# A nanobody against Aphidini RAD50-interacting protein 1

Target, RAD50-interacting protein 1 from Aphidini (possibly a single domain): MIKIFSNWIHVNLKIKYIFFRWHIMESLVDENKYSITDSGWMMYETLTENLNTLNKSLPASLFNKCWPILATKMSTFLFNDILLANMFNRGGAQHLLCDIRYKLLPIFSKYTVKPSIYIERLLEACRVLNYEPNFKPVTLKRNEISEILLHRIEHGNMLELE

Starting nanobody, numbered sequentially along the chain: QVQLVESGGGLVQAGGSLRLSCAASGRDARRFPLGWFRQAPGKEREFVAAIRRTGGITYYADSVKGRFTISRDNAKNTVYLQMNSLKPEDTAVYYCAALYRAYSSNIKPEDVAYWGQGTQVTVSS

None of these binders has been made or tested, so every structure and binding effect here is a prediction.

## Variant 1: R31E

The predicted effect of R31E, in CDR1, is strongly unfavorable for binding. In the starting design, our incumbent, Arg31 hydrogen-bonds to the backbone of target Leu149 and Arg152 and lies against Leu150. With glutamate, the model cannot place the nanobody reliably. Arginine can donate hydrogen bonds to backbone carbonyls and a carboxylate cannot, which is a likely reason. The incumbent stays.

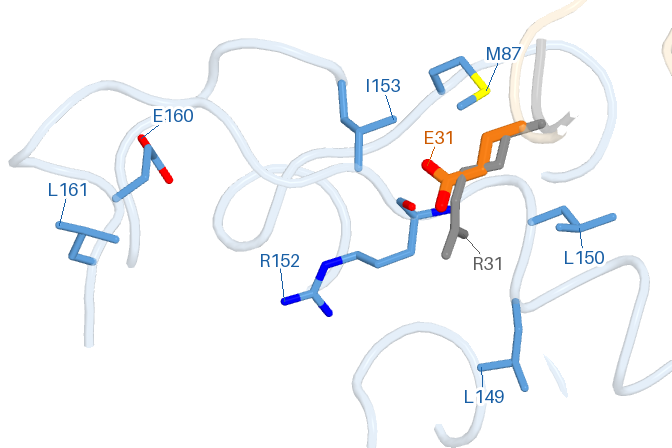
R31E near target Leu149, Leu150 and Arg152, with the old side chain gray, the new one orange and target residues blue. Each close-up shows one of several predicted models, with close polar atoms joined by dashes; the text follows the consensus of the predictions, so the two can differ.

## Variant 2: D28R

With D28R, also in CDR1, modelled binding weakens relative to the incumbent. Asp28 has no persistent contact with the target, and arginine only grazes target Glu154. The contacts do not explain the loss, and Asp28 is retained.

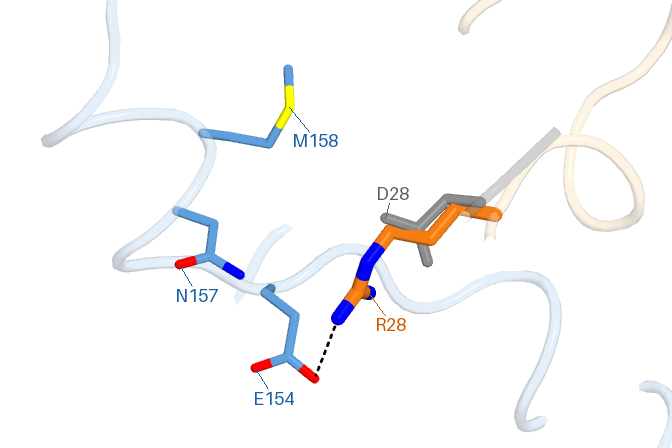
D28R beside target Glu154, Asn157 and Met158.

## Variant 3: Y100H

For Y100H, in CDR3, computed binding deteriorates. Tyr100 rests against target His23 and Ile153, while its main chain hydrogen-bonds to that of Met87. Histidine preserves the main-chain bond and the His23 contact, even adding a hydrogen bond to His23, but it loses Ile153. I infer that covering nonpolar surface is worth more here than the new polar interaction. Tyrosine stays.

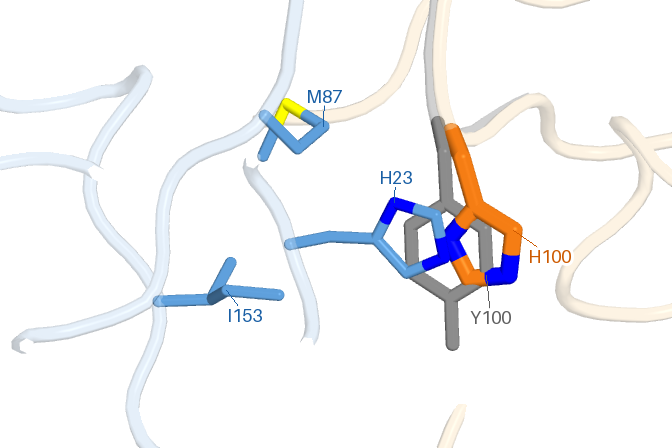
Y100H with target His23, Met87 and Ile153.

## Variant 4: D28I

D28I appears detrimental to predicted binding. Neither aspartate nor isoleucine engages the target consistently, and the only gain is elsewhere, between binder Tyr103 and target Phe77. Again the contacts offer no explanation. Since both a basic and a hydrophobic replacement fare worse, Asp28 may help shape CDR1, though that is conjecture. The incumbent is unchanged.

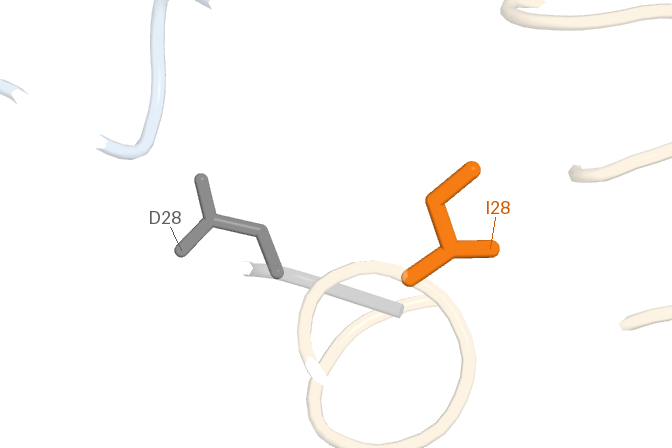
D28I, with the old binder superimposed on the new pose and no target residue near enough to draw.

## Variant 5: Y100W

The modelled effect of Y100W is favorable for binding. Tryptophan keeps everything tyrosine has, namely the contacts with target His23 and Ile153 and the main-chain hydrogen bond to Met87, and it now nestles against Met87 as well. The order of histidine, tyrosine and tryptophan suggests that this site rewards a broad aromatic face able to span all these residues. This variant becomes the incumbent.

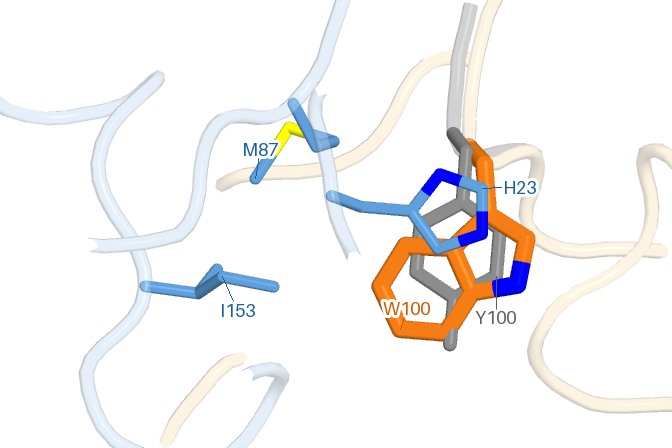
Y100W among target His23, Met87 and Ile153.

## Variant 6: Y103M

With Y103M, further along CDR3, predicted binding improves over the incumbent. Tyr103 now sits against target Ile18. Methionine maintains that contact and adds a backbone hydrogen bond to target Lys14, while binder Arg53 gains close contact with target Glu147. A slender, flexible side chain plausibly lets the loop settle against the helix bearing Lys14 and Ile18. The new incumbent carries both Y100W and Y103M.

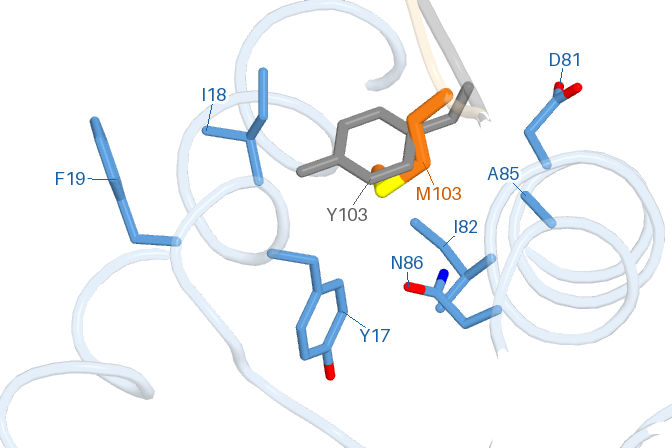
Y103M with target Tyr17, Ile18, Asp81 and Ala85 among its neighbors.

## Variant 7: R52F

For R52F, in CDR2, computed binding deteriorates sharply. In the incumbent, Arg52 forms a salt bridge with target Asp81, hydrogen-bonds to the backbone of Asn80 and leans on Ala85. The phenylalanine variant yields no trustworthy binding mode. A phenyl ring has neither the charge nor the donors for those polar partners, which probably accounts for the result. Arg52 stays.

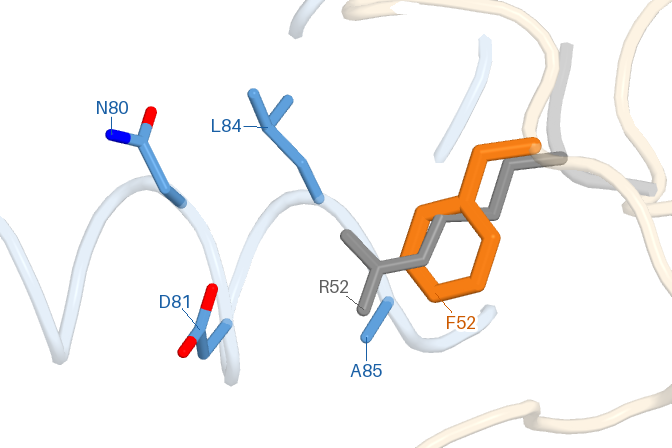
R52F near target Asn80, Asp81, Leu84 and Ala85.

## Variant 8: M103L

M103L appears detrimental to modelled binding. Leucine still touches target Ile18 and also reaches Ala85, but the backbone hydrogen bond to Lys14 disappears. Hydrophobicity alone is evidently not enough. Like tyrosine, leucine branches at its gamma carbon, and it may hold the loop less well than unbranched methionine does. Met103 remains.

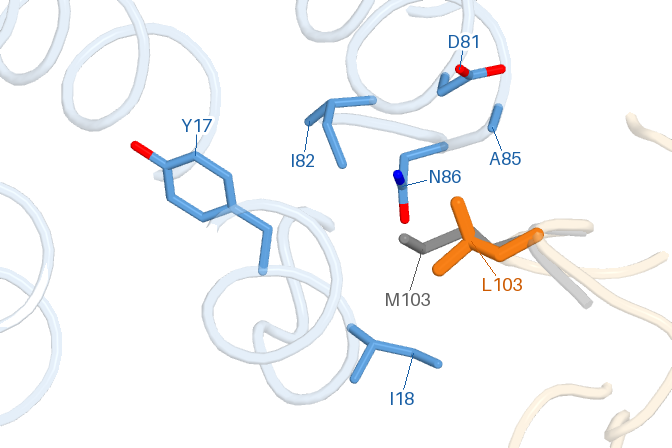
M103L with target Ile18, Ala85 and the surrounding residues.

## Variant 9: R31M

The predicted effect of R31M is highly unfavorable. Methionine contacts target Leu150 and Met87 but gives up arginine's hydrogen bonds to the backbone of Leu149 and Arg152. The damage spreads: binder Arg30 leaves Leu150, Pro33 leaves Met87, and Arg53 loses its close fit against Glu147. Methionine mimics the aliphatic stem of arginine, so the polar tip seems to be what holds this region in place. We keep the incumbent.

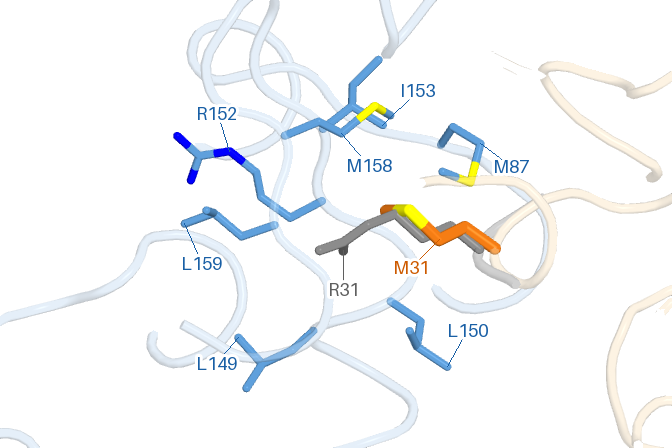
R31M beside target Met87, Leu149, Leu150 and Arg152.

## Variant 10: S104K

With S104K, in CDR3, computed binding weakens. Ser104 only brushes target Lys14 and Ile18. Lysine retains a marginal contact with Lys14 alone, and the neighboring binder Met103 loses its backbone hydrogen bond to that residue. Putting one positive charge beside another may nudge the loop away from the helix. The mutation is not kept.

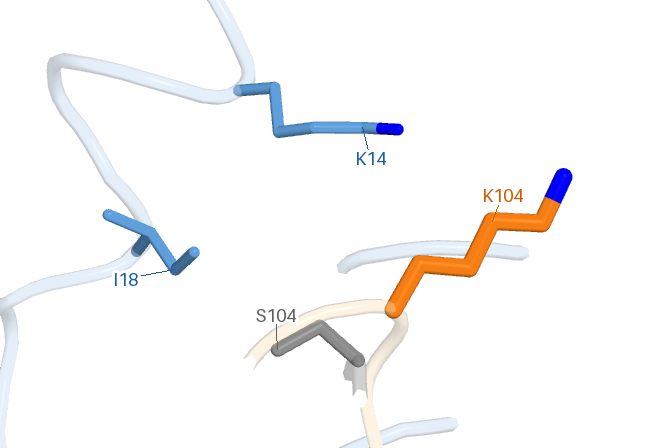
S104K next to target Lys14 and Ile18.

## Variant 11: R101Q

For R101Q, in CDR3, predicted binding is essentially unchanged. Arg101 hydrogen-bonds to the backbone of target Ile18 and Phe20 and lies along Asn86. Glutamine reproduces these interactions, adding a hydrogen bond to Asn86 and contact with Ile18, while binder Met103 fits more closely against target Lys14 and Tyr17. The position seems to need hydrogen bonding more than charge. The extra contacts bring no clear advantage, so Arg101 stays.

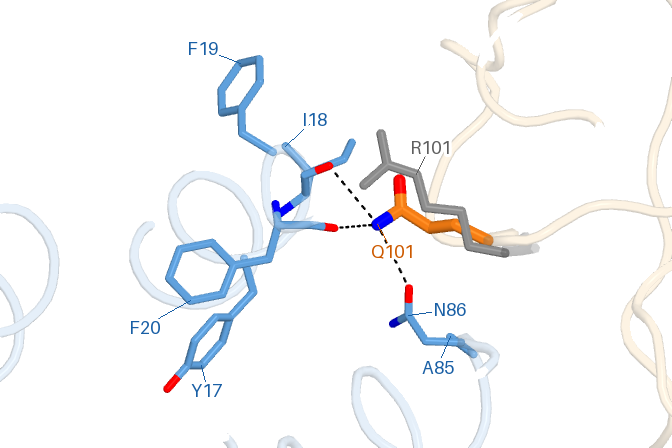
R101Q with target Ile18, Phe20 and Asn86.

## Variant 12: R31Y

R31Y appears severely detrimental to modelled binding. Tyrosine keeps the contact with target Leu150, but its hydroxyl replaces none of arginine's bonds to the backbone of Leu149 and Arg152. Binder Pro33 also loses touch with target Met87. A rigid ring presumably cannot bring its donor to where the flexible arginine reaches. The incumbent stands.

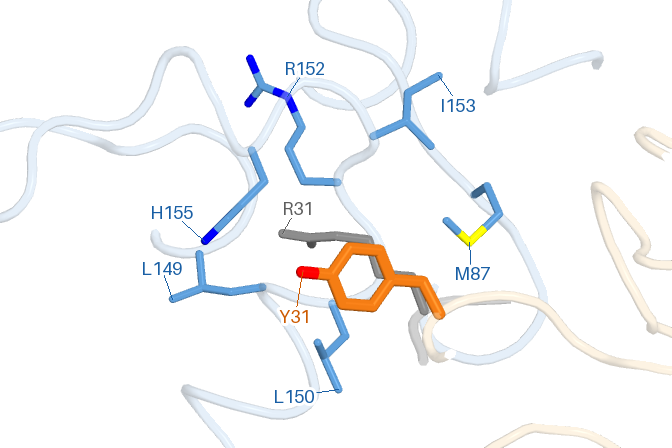
R31Y near target Leu149, Leu150, Arg152 and His155.

## Variant 13: R31I

The computed effect of R31I is very unfavorable for binding. Like methionine, isoleucine settles against target Met87 and Leu150 and has no side-chain donor for the target backbone. Binder Arg30 again leaves Leu150, and Arg53 loosens against Glu147. A new contact between binder Met103 and target Asn86 does not compensate. Nonpolar contact looks a poor trade for these hydrogen bonds, and Arg31 is retained.

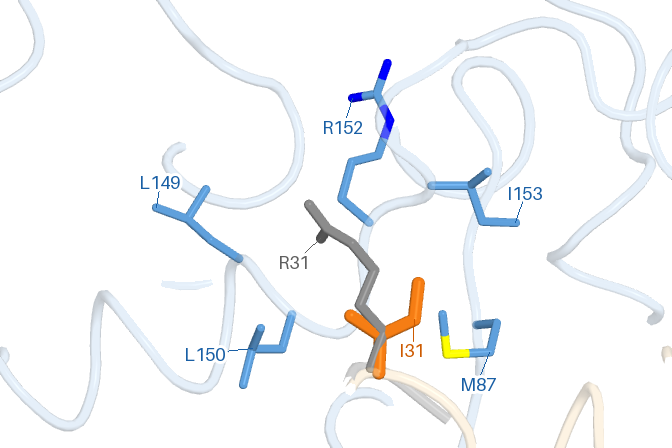
R31I with target Met87, Leu149, Leu150 and Arg152.

## Variant 14: R52D

With R52D, predicted binding falls far below that of the incumbent, and the model finds no dependable placement for the nanobody. Arginine pairs with target Asp81 and bonds to the Asn80 backbone. Aspartate is much shorter and would bring a like charge toward Asp81, so repulsion may compound the loss of those interactions. The incumbent stays.

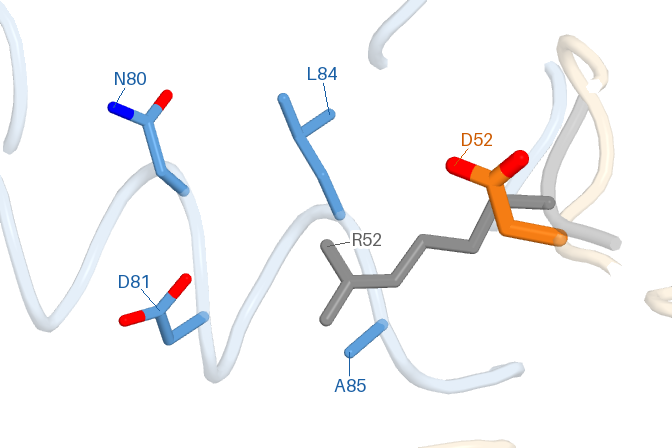
R52D near target Asn80, Asp81 and Ala85.

## Variant 15: R52H

For R52H, modelled binding deteriorates greatly. Histidine keeps the contact with target Ala85 but makes neither the salt bridge to Asp81 nor the bond to the Asn80 backbone, probably because it is shorter and mostly uncharged. Binder Thr54 loses its hydrogen bond to target Glu147, and Pro33 parts from Met87. Although binder Met103 picks up target Tyr17 and Asn86, the mutation is dropped.

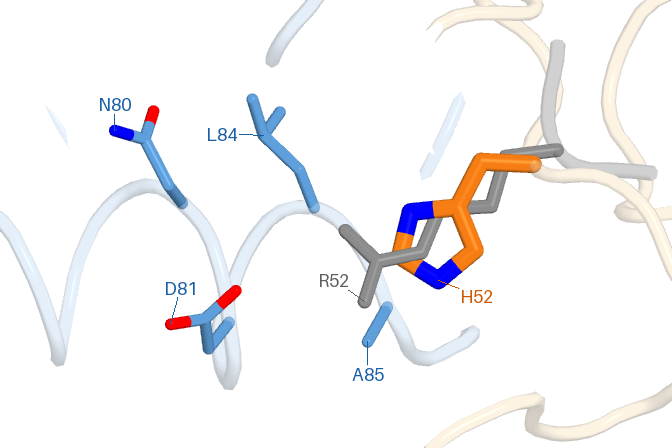
R52H alongside target Asn80, Asp81, Leu84 and Ala85.

## Variant 16: R52S

R52S appears strongly detrimental to computed binding. Serine holds none of arginine's contacts with target Asn80, Asp81 and Ala85. The rest of the interface rearranges: binder Arg53 touches and hydrogen-bonds to target His151, and Met103 meets Tyr17. Meanwhile, binder Arg31 loses its bond to the Leu149 backbone, Thr54 its bond to Glu147, and Pro33 its contact with Met87. I take this to mean that Arg52 helps position both CDR1 and CDR2. It stays.

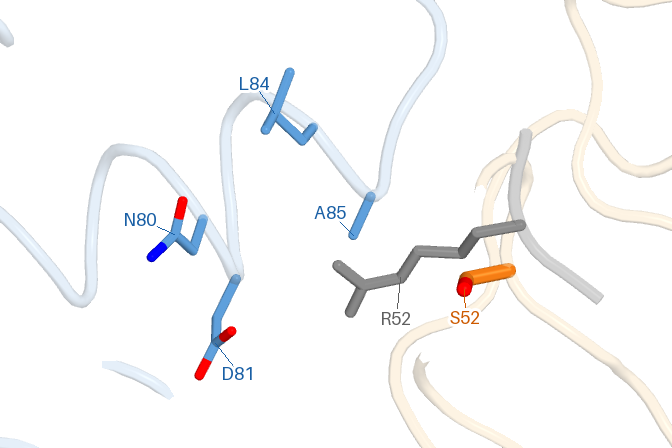
R52S with target Asn80, Asp81, Leu84 and Ala85.

## Variant 17: R31Q

The predicted effect of R31Q is unfavorable, though less drastic than that of the other replacements here. Glutamine contacts target Met87 and Leu150 and hydrogen-bonds to the backbone of Leu150 and Arg152, whereas arginine bonds to Leu149 and Arg152. Binder Arg53 again loosens against target Glu147. Retaining bonds to the target backbone probably softens the loss, but the shorter, neutral amide is an incomplete substitute. Arg31 remains.

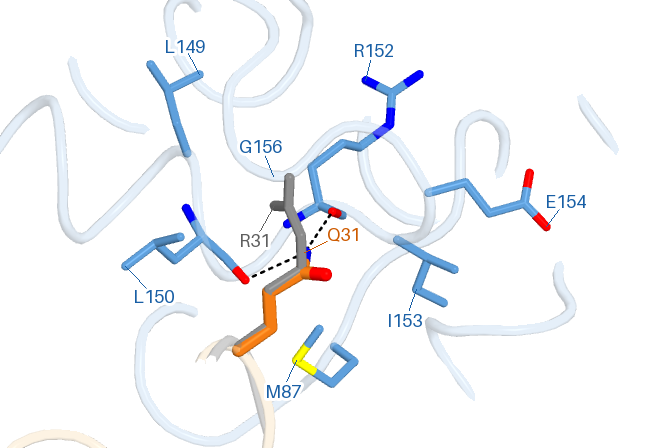
R31Q beside target Met87, Leu149, Leu150 and Arg152.

## Variant 18: S104V

With S104V, modelled binding is about the same as the incumbent's. Valine turns serine's glancing contacts with target Lys14 and Ile18 into firmer ones, and binder Arg101 also comes to rest against Ile18. The contacts do not show why this brings no gain. The position seems to tolerate a small neutral residue, polar or not, and Ser104 is kept.

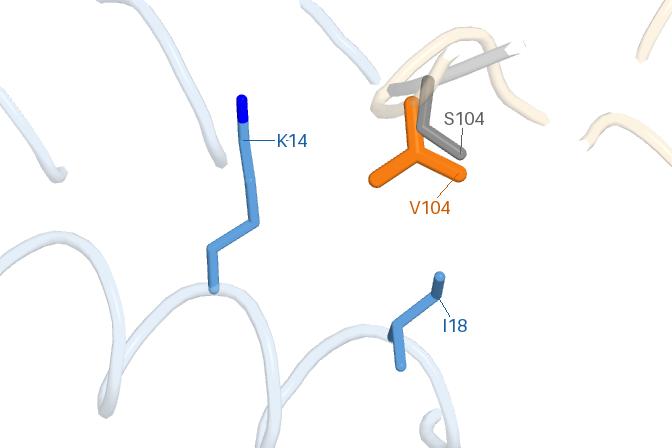
S104V next to target Lys14 and Ile18.

## The resulting design

The best design overall is variant 6, which carries Y100W and Y103M. Its predicted binding is far better than that of the starting nanobody, and its interface is modelled with confidence.

Final sequence: QVQLVESGGGLVQAGGSLRLSCAASGRDARRFPLGWFRQAPGKEREFVAAIRRTGGITYYADSVKGRFTISRDNAKNTVYLQMNSLKPEDTAVYYCAALWRAMSSNIKPEDVAYWGQGTQVTVSS

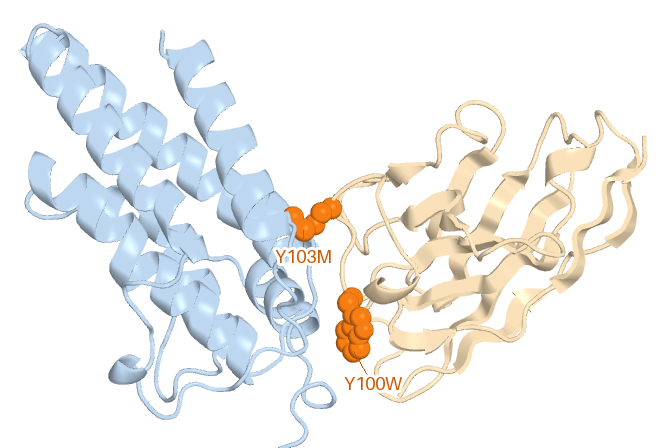
The whole final complex, with the target pale blue, the binder pale orange and the side chains changed by Y100W and Y103M as orange spheres.

## What this target wants from a binder

The predictions favor arginine at binder positions 31 and 52 above all. Arg31 reaches the backbone of target Leu149 and Arg152, while Arg52 pairs with target Asp81 and bonds to the Asn80 backbone. Both seem to need a long side chain tipped with hydrogen-bond donors. Acidic, aromatic, aliphatic or small polar replacements, where tried, are very costly, and even glutamine at 31 falls short.

In CDR3, the models prefer a large aromatic at 100, with tryptophan spanning target His23, Met87 and Ile153, and a flexible methionine at 103 against target Ile18. Position 101 accepts arginine or glutamine, both of which bond to the backbone of target Ile18 and Phe20. Position 104 takes serine or valine. The changes to avoid are histidine at 100, leucine at 103 and lysine at 104, the last two accompanied by loss of the backbone hydrogen bond to target Lys14.

Other contacts support the modelled interface, although their side chains are not varied here. Binder Arg53 and Thr54 engage target Glu147, Arg30 lies against Leu150, Phe32 and Pro33 cover Met87, and Ala102 pairs its main chain with that of Ala85. The predictions also favor leaving binder Asp28 alone, even though it makes no lasting contact with the target.